Scientist: The target is the ribosomal protein S18 acetylase RimI-like enzyme from Micrococcales: MTTILRDPVPADADALAQLHVASWRETYSHLVPDGFFTADYLAGRQKMWNHILSHPRAERCIQVADLAGTIVGFASVGRESAVKETTVAAQAQVEAIYVVAAHHGTGIGQALLDATLGDSPAALWVAKDNPRAVAFYRRNGFEFDGTEDIDPATPQLIDARMVR

The starting nanobody, numbered sequentially along its chain, is: QVQLQESGGGLVQPGGSLRLSCAASGSTLSRKLVGWYRQVPGKERELVATIDDIGFAYFADSARGRFTISRGNAKNTVYLQMNNLKPEDTAVYYCWSLRVFSPGPPTWGQGTQVTVSS

The two are predicted to dock like this:
């Protein structure tokens, strides 16, 4: 069986929401309050994914990794529109890359990054206490720039910005 | 702690306009889906409009064509421009935000009253 990268469709919204929350639960449960991932939290993420997939925009590139009809990962990159009167390239932001744990270390994360961002300069936010993600981004030329953000609802989750 | 503060509500005649503001402190809105909900006493909050982190907006049917939503990211603020207001738009309007692609629960403001004189 071969994993295929493809554009998402609106019917993918529920699967993406479930994968997204499952990945956060696996990765960040020790950094958020007990009971953080409620059914209402999942419902909110379903609404978010339905919104995003029903109104696709050129400024947001999303790819899903599909293994025989099952979504096993995704990546999302946002880009500012290029100003047509300037040579400055649009700034890109890696918004998310997630791969289910069973498929870590199989090259799917790299393939997703390559298909969404390519060689473009970009910024991203990553939890400082996520060494696998940090190592992955460093291998791809990203380094911390010293900027941090802490949402008071998850005070132990310190997001830090990386740039290349 | 992230706080959302609404302003710009008040009393207006039917057909009038109001501009609501939602200013954030303690965290930036630039990475968040931001929305406006409204609530009439005794009813559940209903969605009015949202704007995502790259500027795409969604409007409930009751607001479509009459309201617009925009970001002032330099001021960490989201605006709801409400035109051609009707008595049925009378409600408490709440700002709401949710982190896009990062963990975080929704954050709610304390609300601002909009009253369209009937």
């Amino acid at each position: 069986m071969t994993t295929i990268l493809r554009d998402p469709v609106p019917a993918d919204a529920d699967a993406l929401a479930q994968l997204h929350v499952a990945s956060w639960r696996e990765t960040y449960s020790h950094l958020v309050p007990d009971g953080f991932f409620t059914a209402d939290y999942l419902a909110g993420r379903q609404k978010m994914w339905n919104h995003i997939l029903s109104h696709p925009r050129a400024e947001r590139c999303i790819q899903v990794a599909d293994l025989a009809g099952t979504i096993v990962g995704f990546a999302s990159v946002g880009r500012e529109s290029a100003v047509k009167e300037t040579t400055v390239a649009a700034q890109a932001q890696v918004e998310a890359i997630y791969v289910v744990a069973a498929h870590h270390g199989t090259g799917i994360g790299q393939a997703l990054l390559d298909a969404t961002l390519g060689d473009s300069p970009a910024a991203l936010w990553v939890a400082k206490d996520n060494p696998r993600a940090v190592a992955f981004y460093r291998r791809n030329g990203f380094e911390f720039d010293g900027t941090e953000d802490i949402d008071p609802a998850t005070p132990q989750l310190i997001d830090a910005r990386m740039v290349r | 702690q992230v706080q959302l503060q609404e302003s710009g509500g008040g009393l207006v005649q039917p057909g009038g306009s109001l501009r609501l503001s939602c200013a954030a402190s303690g965290s930036t809105l630039s990475r968040k889906l931001v929305g406006w909900y409204r609530q009439v006493p005794g009813k559940e909050r209903e969605l009015v409009a949202t704007i995502d982190d790259i500027g795409f907006a969604y409007f409930a049917d009751s607001a479509r064509g009459r309201f617009t939503i925009s970001r002032g990211n330099a001021k960490n603020t989201v605006y709801l421009q409400m035109n051609n207001l009707k008595p049925e738009d009378t409600a408490v309007y709440y700002c709401w935000s949710l982190r896009v692609f990062s963990p975080g629960p929704p954050t709610w403001g304390q609300g601002t009253q909009v009253t369209v004189s009937s």

All structures and binding effects discussed here are computed, not measured.

What do the nanobody mutations K32N, I54E and F101R do in the first trial?

Colleague: Predicted binding is essentially unchanged, so the starting design remains the parent. The pose shifts: R101 lies against target W125, leaving F101's pocket of target H20, S76, E95 and A96. N32 loses the salt bridge to target D151, and E54 trades target E59 and R60 for Q93.

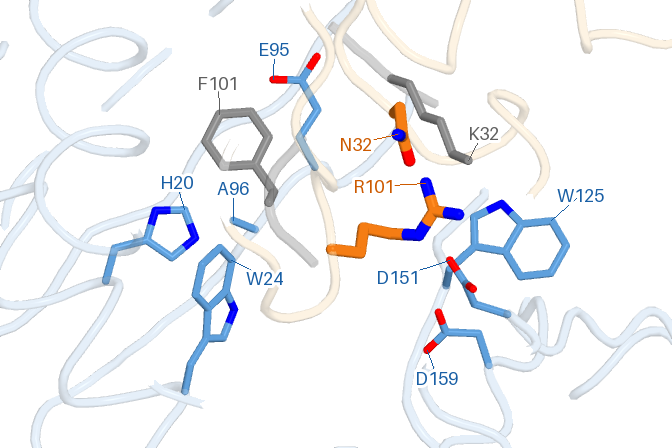
F101R and K32N near target H20, W125 and D151, with old side chains gray, new ones orange and target residues blue. Each close-up shows one of several predicted models, with close polar atoms joined by dashes; the text counts only contacts that most of the models share.

Scientist: What about D52Y with P103H?

Colleague: The pair is predicted to impair binding. In the parent, D52 pairs with target R60, and P103 rests against target W24, Y28, F36 and L157. The variant has no reliable pose, so its contacts are unknown.

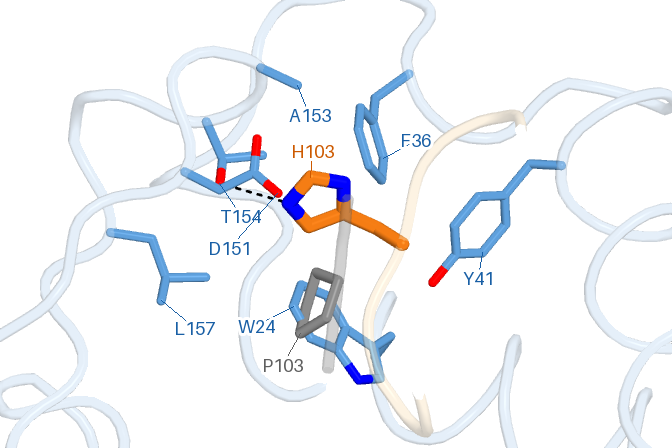
P103H near target W24, F36 and L157.

Scientist: And F101L with S102V?

Colleague: The modelled interaction gets weaker. Leucine replaces the pocket's aromatic ring, and valine replaces a serine that only grazes the target. With no trustworthy placement, neither can be singled out.

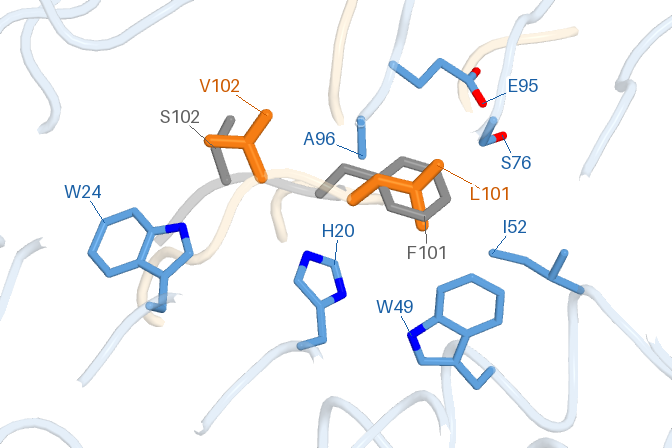
F101L and S102V near target H20, W24 and W49.

Scientist: How do I54D and F101V fare?

Colleague: They are level with the parent by the score. The pose shifts again, with V101 meeting target W125 and making a backbone hydrogen bond to target W24. D54 pairs with target R57 but approaches the like-charged E95.

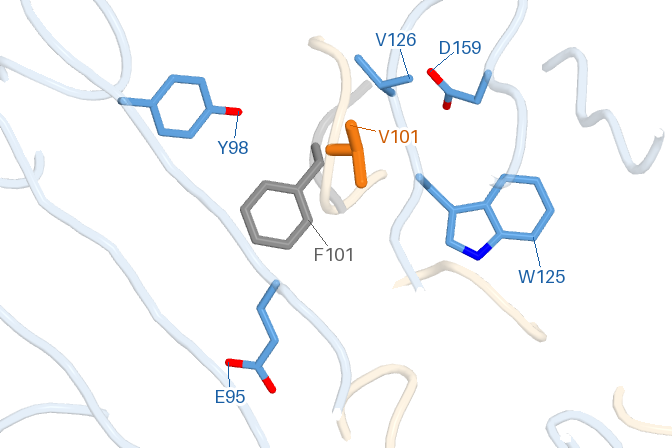
F101V near target Y98 and W125, with the old binder laid onto the new pose.

Scientist: Next, F101Y with P103L?

Colleague: That variant is inferior by the score. It adds a hydroxyl to the pocket's ring and a branched side chain at the target's aromatic patch, but its pose is too uncertain to show which matters.

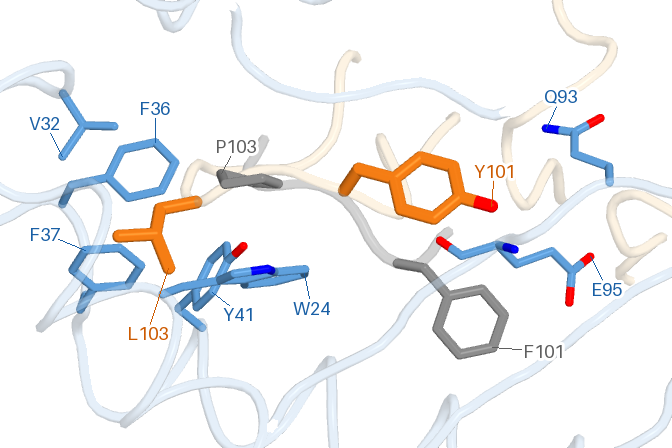
F101Y and P103L near target W24, F36 and E95, with the variant laid onto the parent's pose.

Scientist: What happens with D53E and R99E?

Colleague: Binding is predicted to suffer, and no dependable pose emerges. The parent's R99 contacts target D151 and forms a salt bridge with D159, so glutamate there may be repelled. D53E keeps the charge that pairs with target R60.

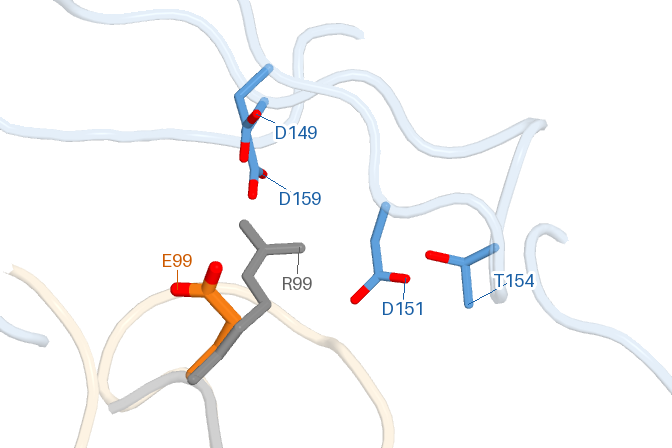
R99E near target D149, D151 and D159.

Scientist: And D53R with G104L?

Colleague: The modelled interaction holds steady. R53 swaps a salt bridge to target R60 for one to E95, plus a hydrogen bond to Q93. L104 reaches target D151 and T154, while nanobody I54, L98 and R99 lose packing, perhaps cancelling the gains.

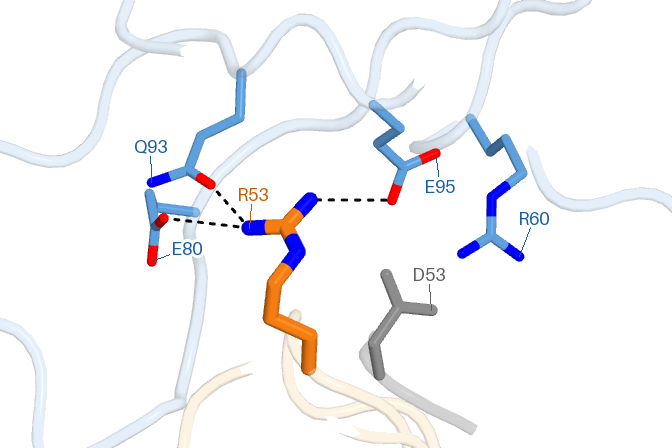
D53R near target R60, Q93 and E95.

Scientist: What follows from L98K, F101D and P103F?

Colleague: Together they are predicted to impair binding. The pose is unresolved, but two nonpolar residues become charged, and lysine beside target R45, where L98 sits, could be unfavorable.

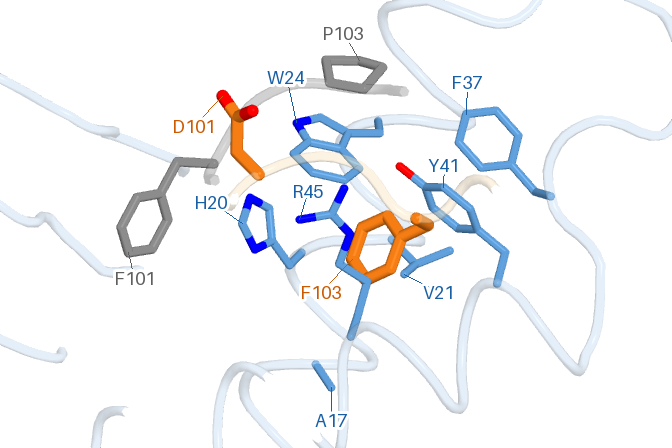
F101D and P103F near target H20, W24 and R45, with the variant laid onto the parent's pose.

Scientist: How about G26W and F56Y?

Colleague: Predicted binding stays about the same, and the parent is kept. W26 leans on target P152, which glycine only brushes, and Y56 trades packing on target H55 for packing and a hydrogen bond with E59. Extra contacts need not help.

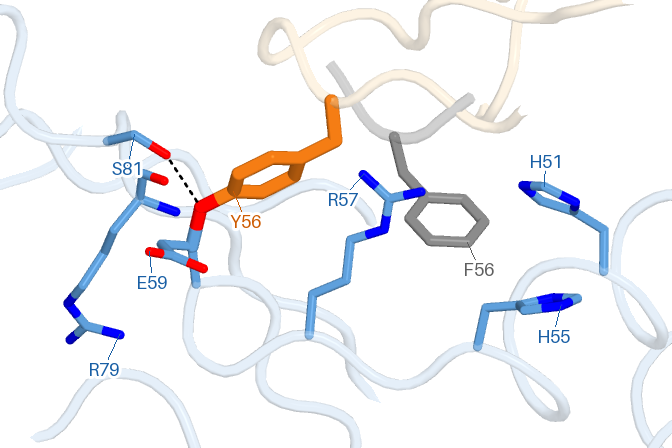
F56Y near target H55, R57 and E59.

Scientist: What do D53E, I54E and P103G give?

Colleague: The modelled interaction gets stronger, making this the new parent. E53 keeps the bridge to target R60, although nanobody D52 loses its own, and E54 settles against target R57. G103 gives up the aromatic patch but makes a backbone hydrogen bond to target R45. Nanobody F101 and G104 gain backbone bonds to target H20 and D151, respectively. Glycine may let CDR3 reseat, though no mutation is isolated.

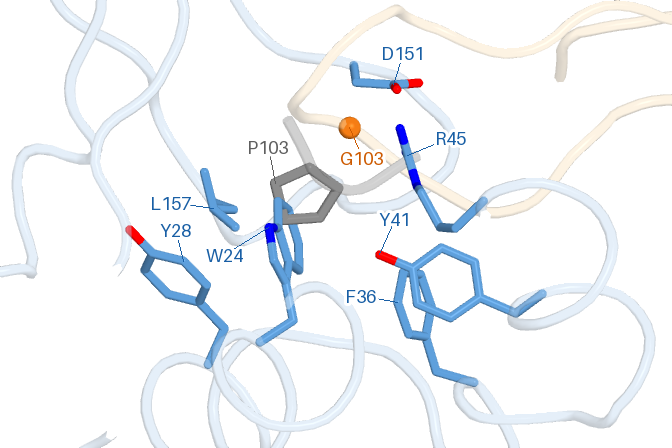
P103G near target W24, F36 and R45.

Scientist: On that parent, what about A57T and F101Y?

Colleague: By the score, this is inferior. T57 adds a backbone bond to target H55, but Y101 loses phenylalanine's packing against target M48, W49, I52, F74 and S76. The hydroxyl may fit poorly in that largely nonpolar pocket.

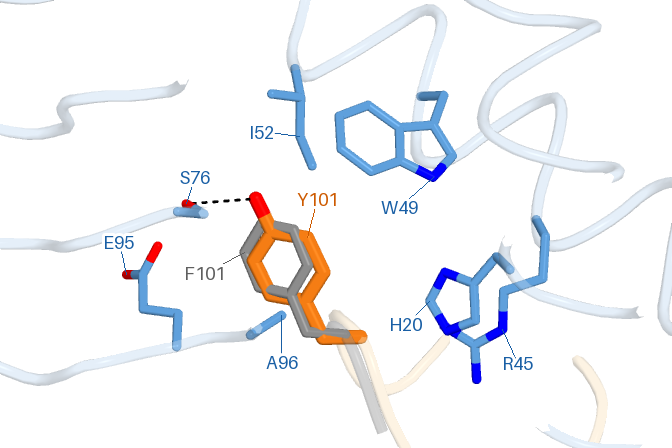
F101Y near target H20, W49 and I52.

Scientist: And G55D with G103L?

Colleague: They are predicted to improve binding, and both carry forward. L103 nestles among target W24, Y28, F36 and F37, and its backbone bonds to Y41 instead of R45. D55 has no lasting contact, so filling the aromatic patch is the likelier cause. The earlier setback with L103 includes F101Y and a different parent.

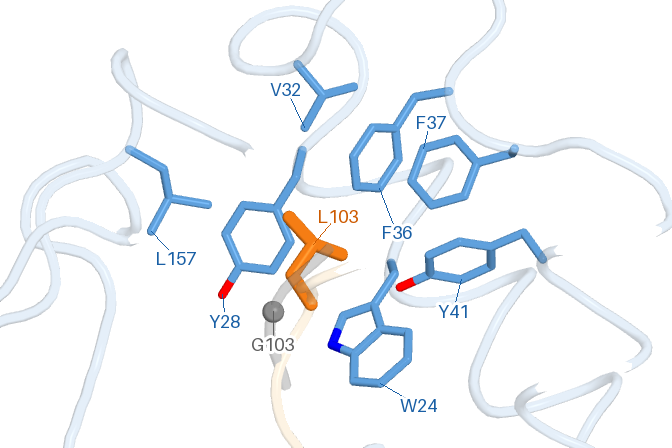
G103L near target W24, Y28, F36 and F37.

Scientist: What does the trial of T50E and S102N show?

Colleague: A weaker modelled interaction. E50 gains a salt bridge to target K47 and a hydrogen bond to H51, but nanobody Y37 loses K47. N102 lacks serine's backbone bond to target R45, suggesting the loop prefers a small residue there.

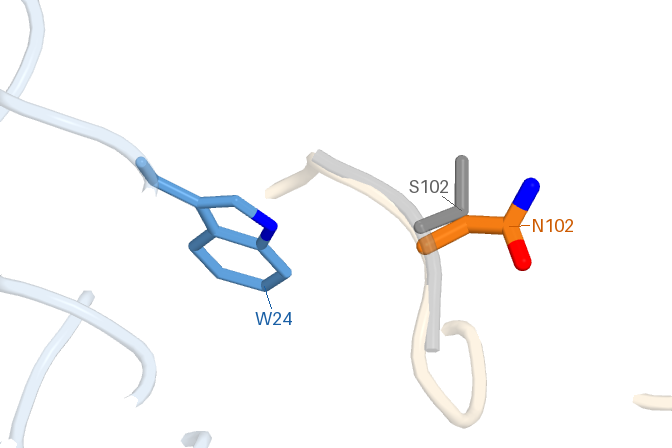
S102N near target W24.

Scientist: And F56Q with R99Q?

Colleague: This variant is superior by the score and becomes the parent. Q56 leaves target R57, and Q99 drops the bridge to target D151 while keeping its backbone bond to R45. These losses don't explain the gain.

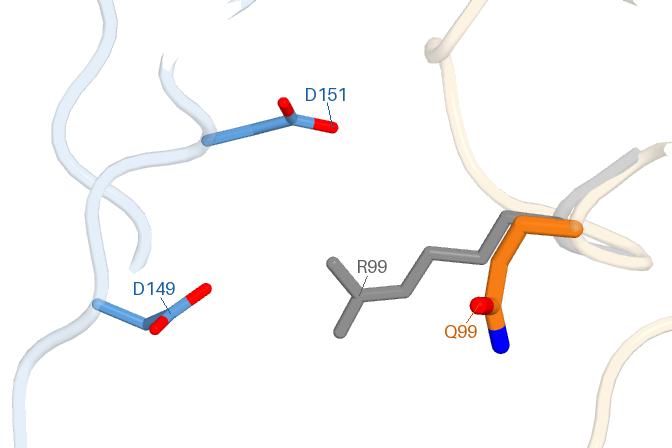
R99Q near target D149 and D151.

Scientist: What about E53D and W96D?

Colleague: They are predicted to impair binding severely. The shorter D53 keeps a bridge to target R57 but loses R60. D96 pairs with target K47, replacing tryptophan's broad packing on G44 and K47, and nanobody Y58 loses target H51 and H55. A charge pair seems a poor substitute for that ring.

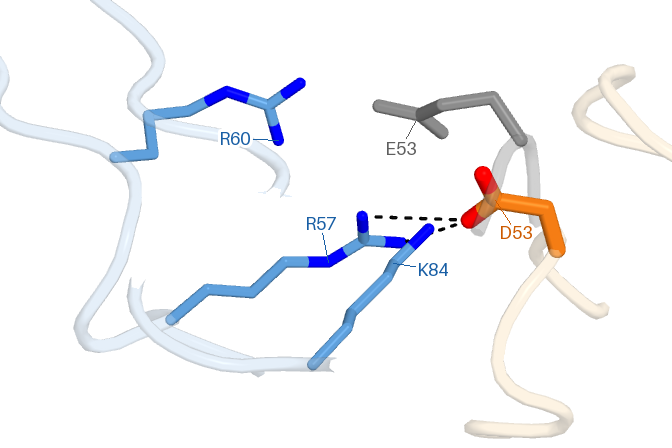
E53D near target R57 and R60.

Scientist: How do K32N and Q99R fare?

Colleague: The modelled interaction strengthens, giving a new parent. R99 restores the bridge to target D151, and nanobody L103 adds target T154. Position 32 has no stable contact before or after, so arginine is the more plausible contributor, though it is not tested alone.

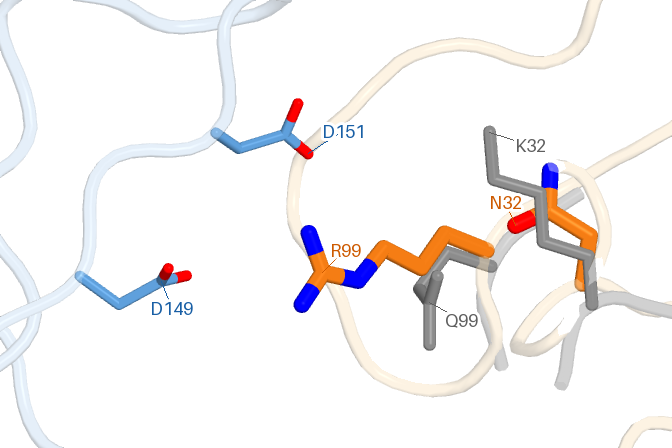
Q99R and K32N near target D149 and D151.

Scientist: And W96I with R99K?

Colleague: The result is far inferior by the score, so the parent stands. I96 loses tryptophan's hold on target G44 and K47, and K99, although positive, misses target D151. Both large drops involve replacing W96, which points to that ring without isolating it.

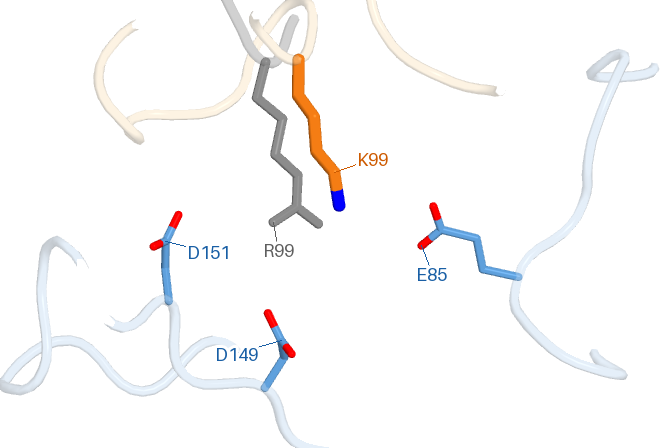
R99K near target D149 and D151.

Scientist: Which design is best overall?

Colleague: The one carrying K32N, D53E, I54E, G55D, F56Q and P103L. It is far superior to the start by the score, with a confidently predicted interface: QVQLQESGGGLVQPGGSLRLSCAASGSTLSRNLVGWYRQVPGKERELVATIDEEDQAYFADSARGRFTISRGNAKNTVYLQMNNLKPEDTAVYYCWSLRVFSLGPPTWGQGTQVTVSS

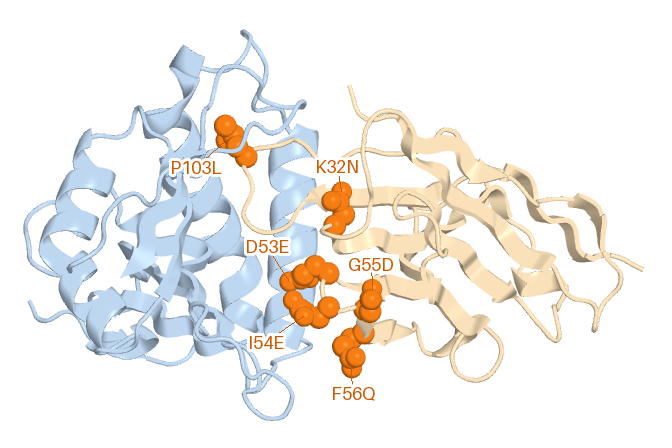
The final complex, with the target pale blue, the binder pale orange and side chains that differ from the start as orange spheres.

Scientist: So what does this target want from a binder?

Colleague: The predictions favor a largely hydrophobic CDR3 with polar anchors. Nanobody W96 lays a broad ring on target G44 and K47, F101 fills the pocket around target H20, M48, W49 and I52, and L103 meets the target's aromatic W24, Y28, F36 and F37. The backbones of nanobody R99, S102 and G104 bond to target R45, with arginine at 99 and a small serine at 102 also engaging target D151. In CDR2, they favor glutamates at 53 and 54 facing target R60 and R57, with Y58 against target H51 and H55.

Although mutations are always tested in combination, the predictions argue against replacing W96, adding a hydroxyl to F101, enlarging S102, putting an acid at 99, or sacrificing packing for a new salt bridge.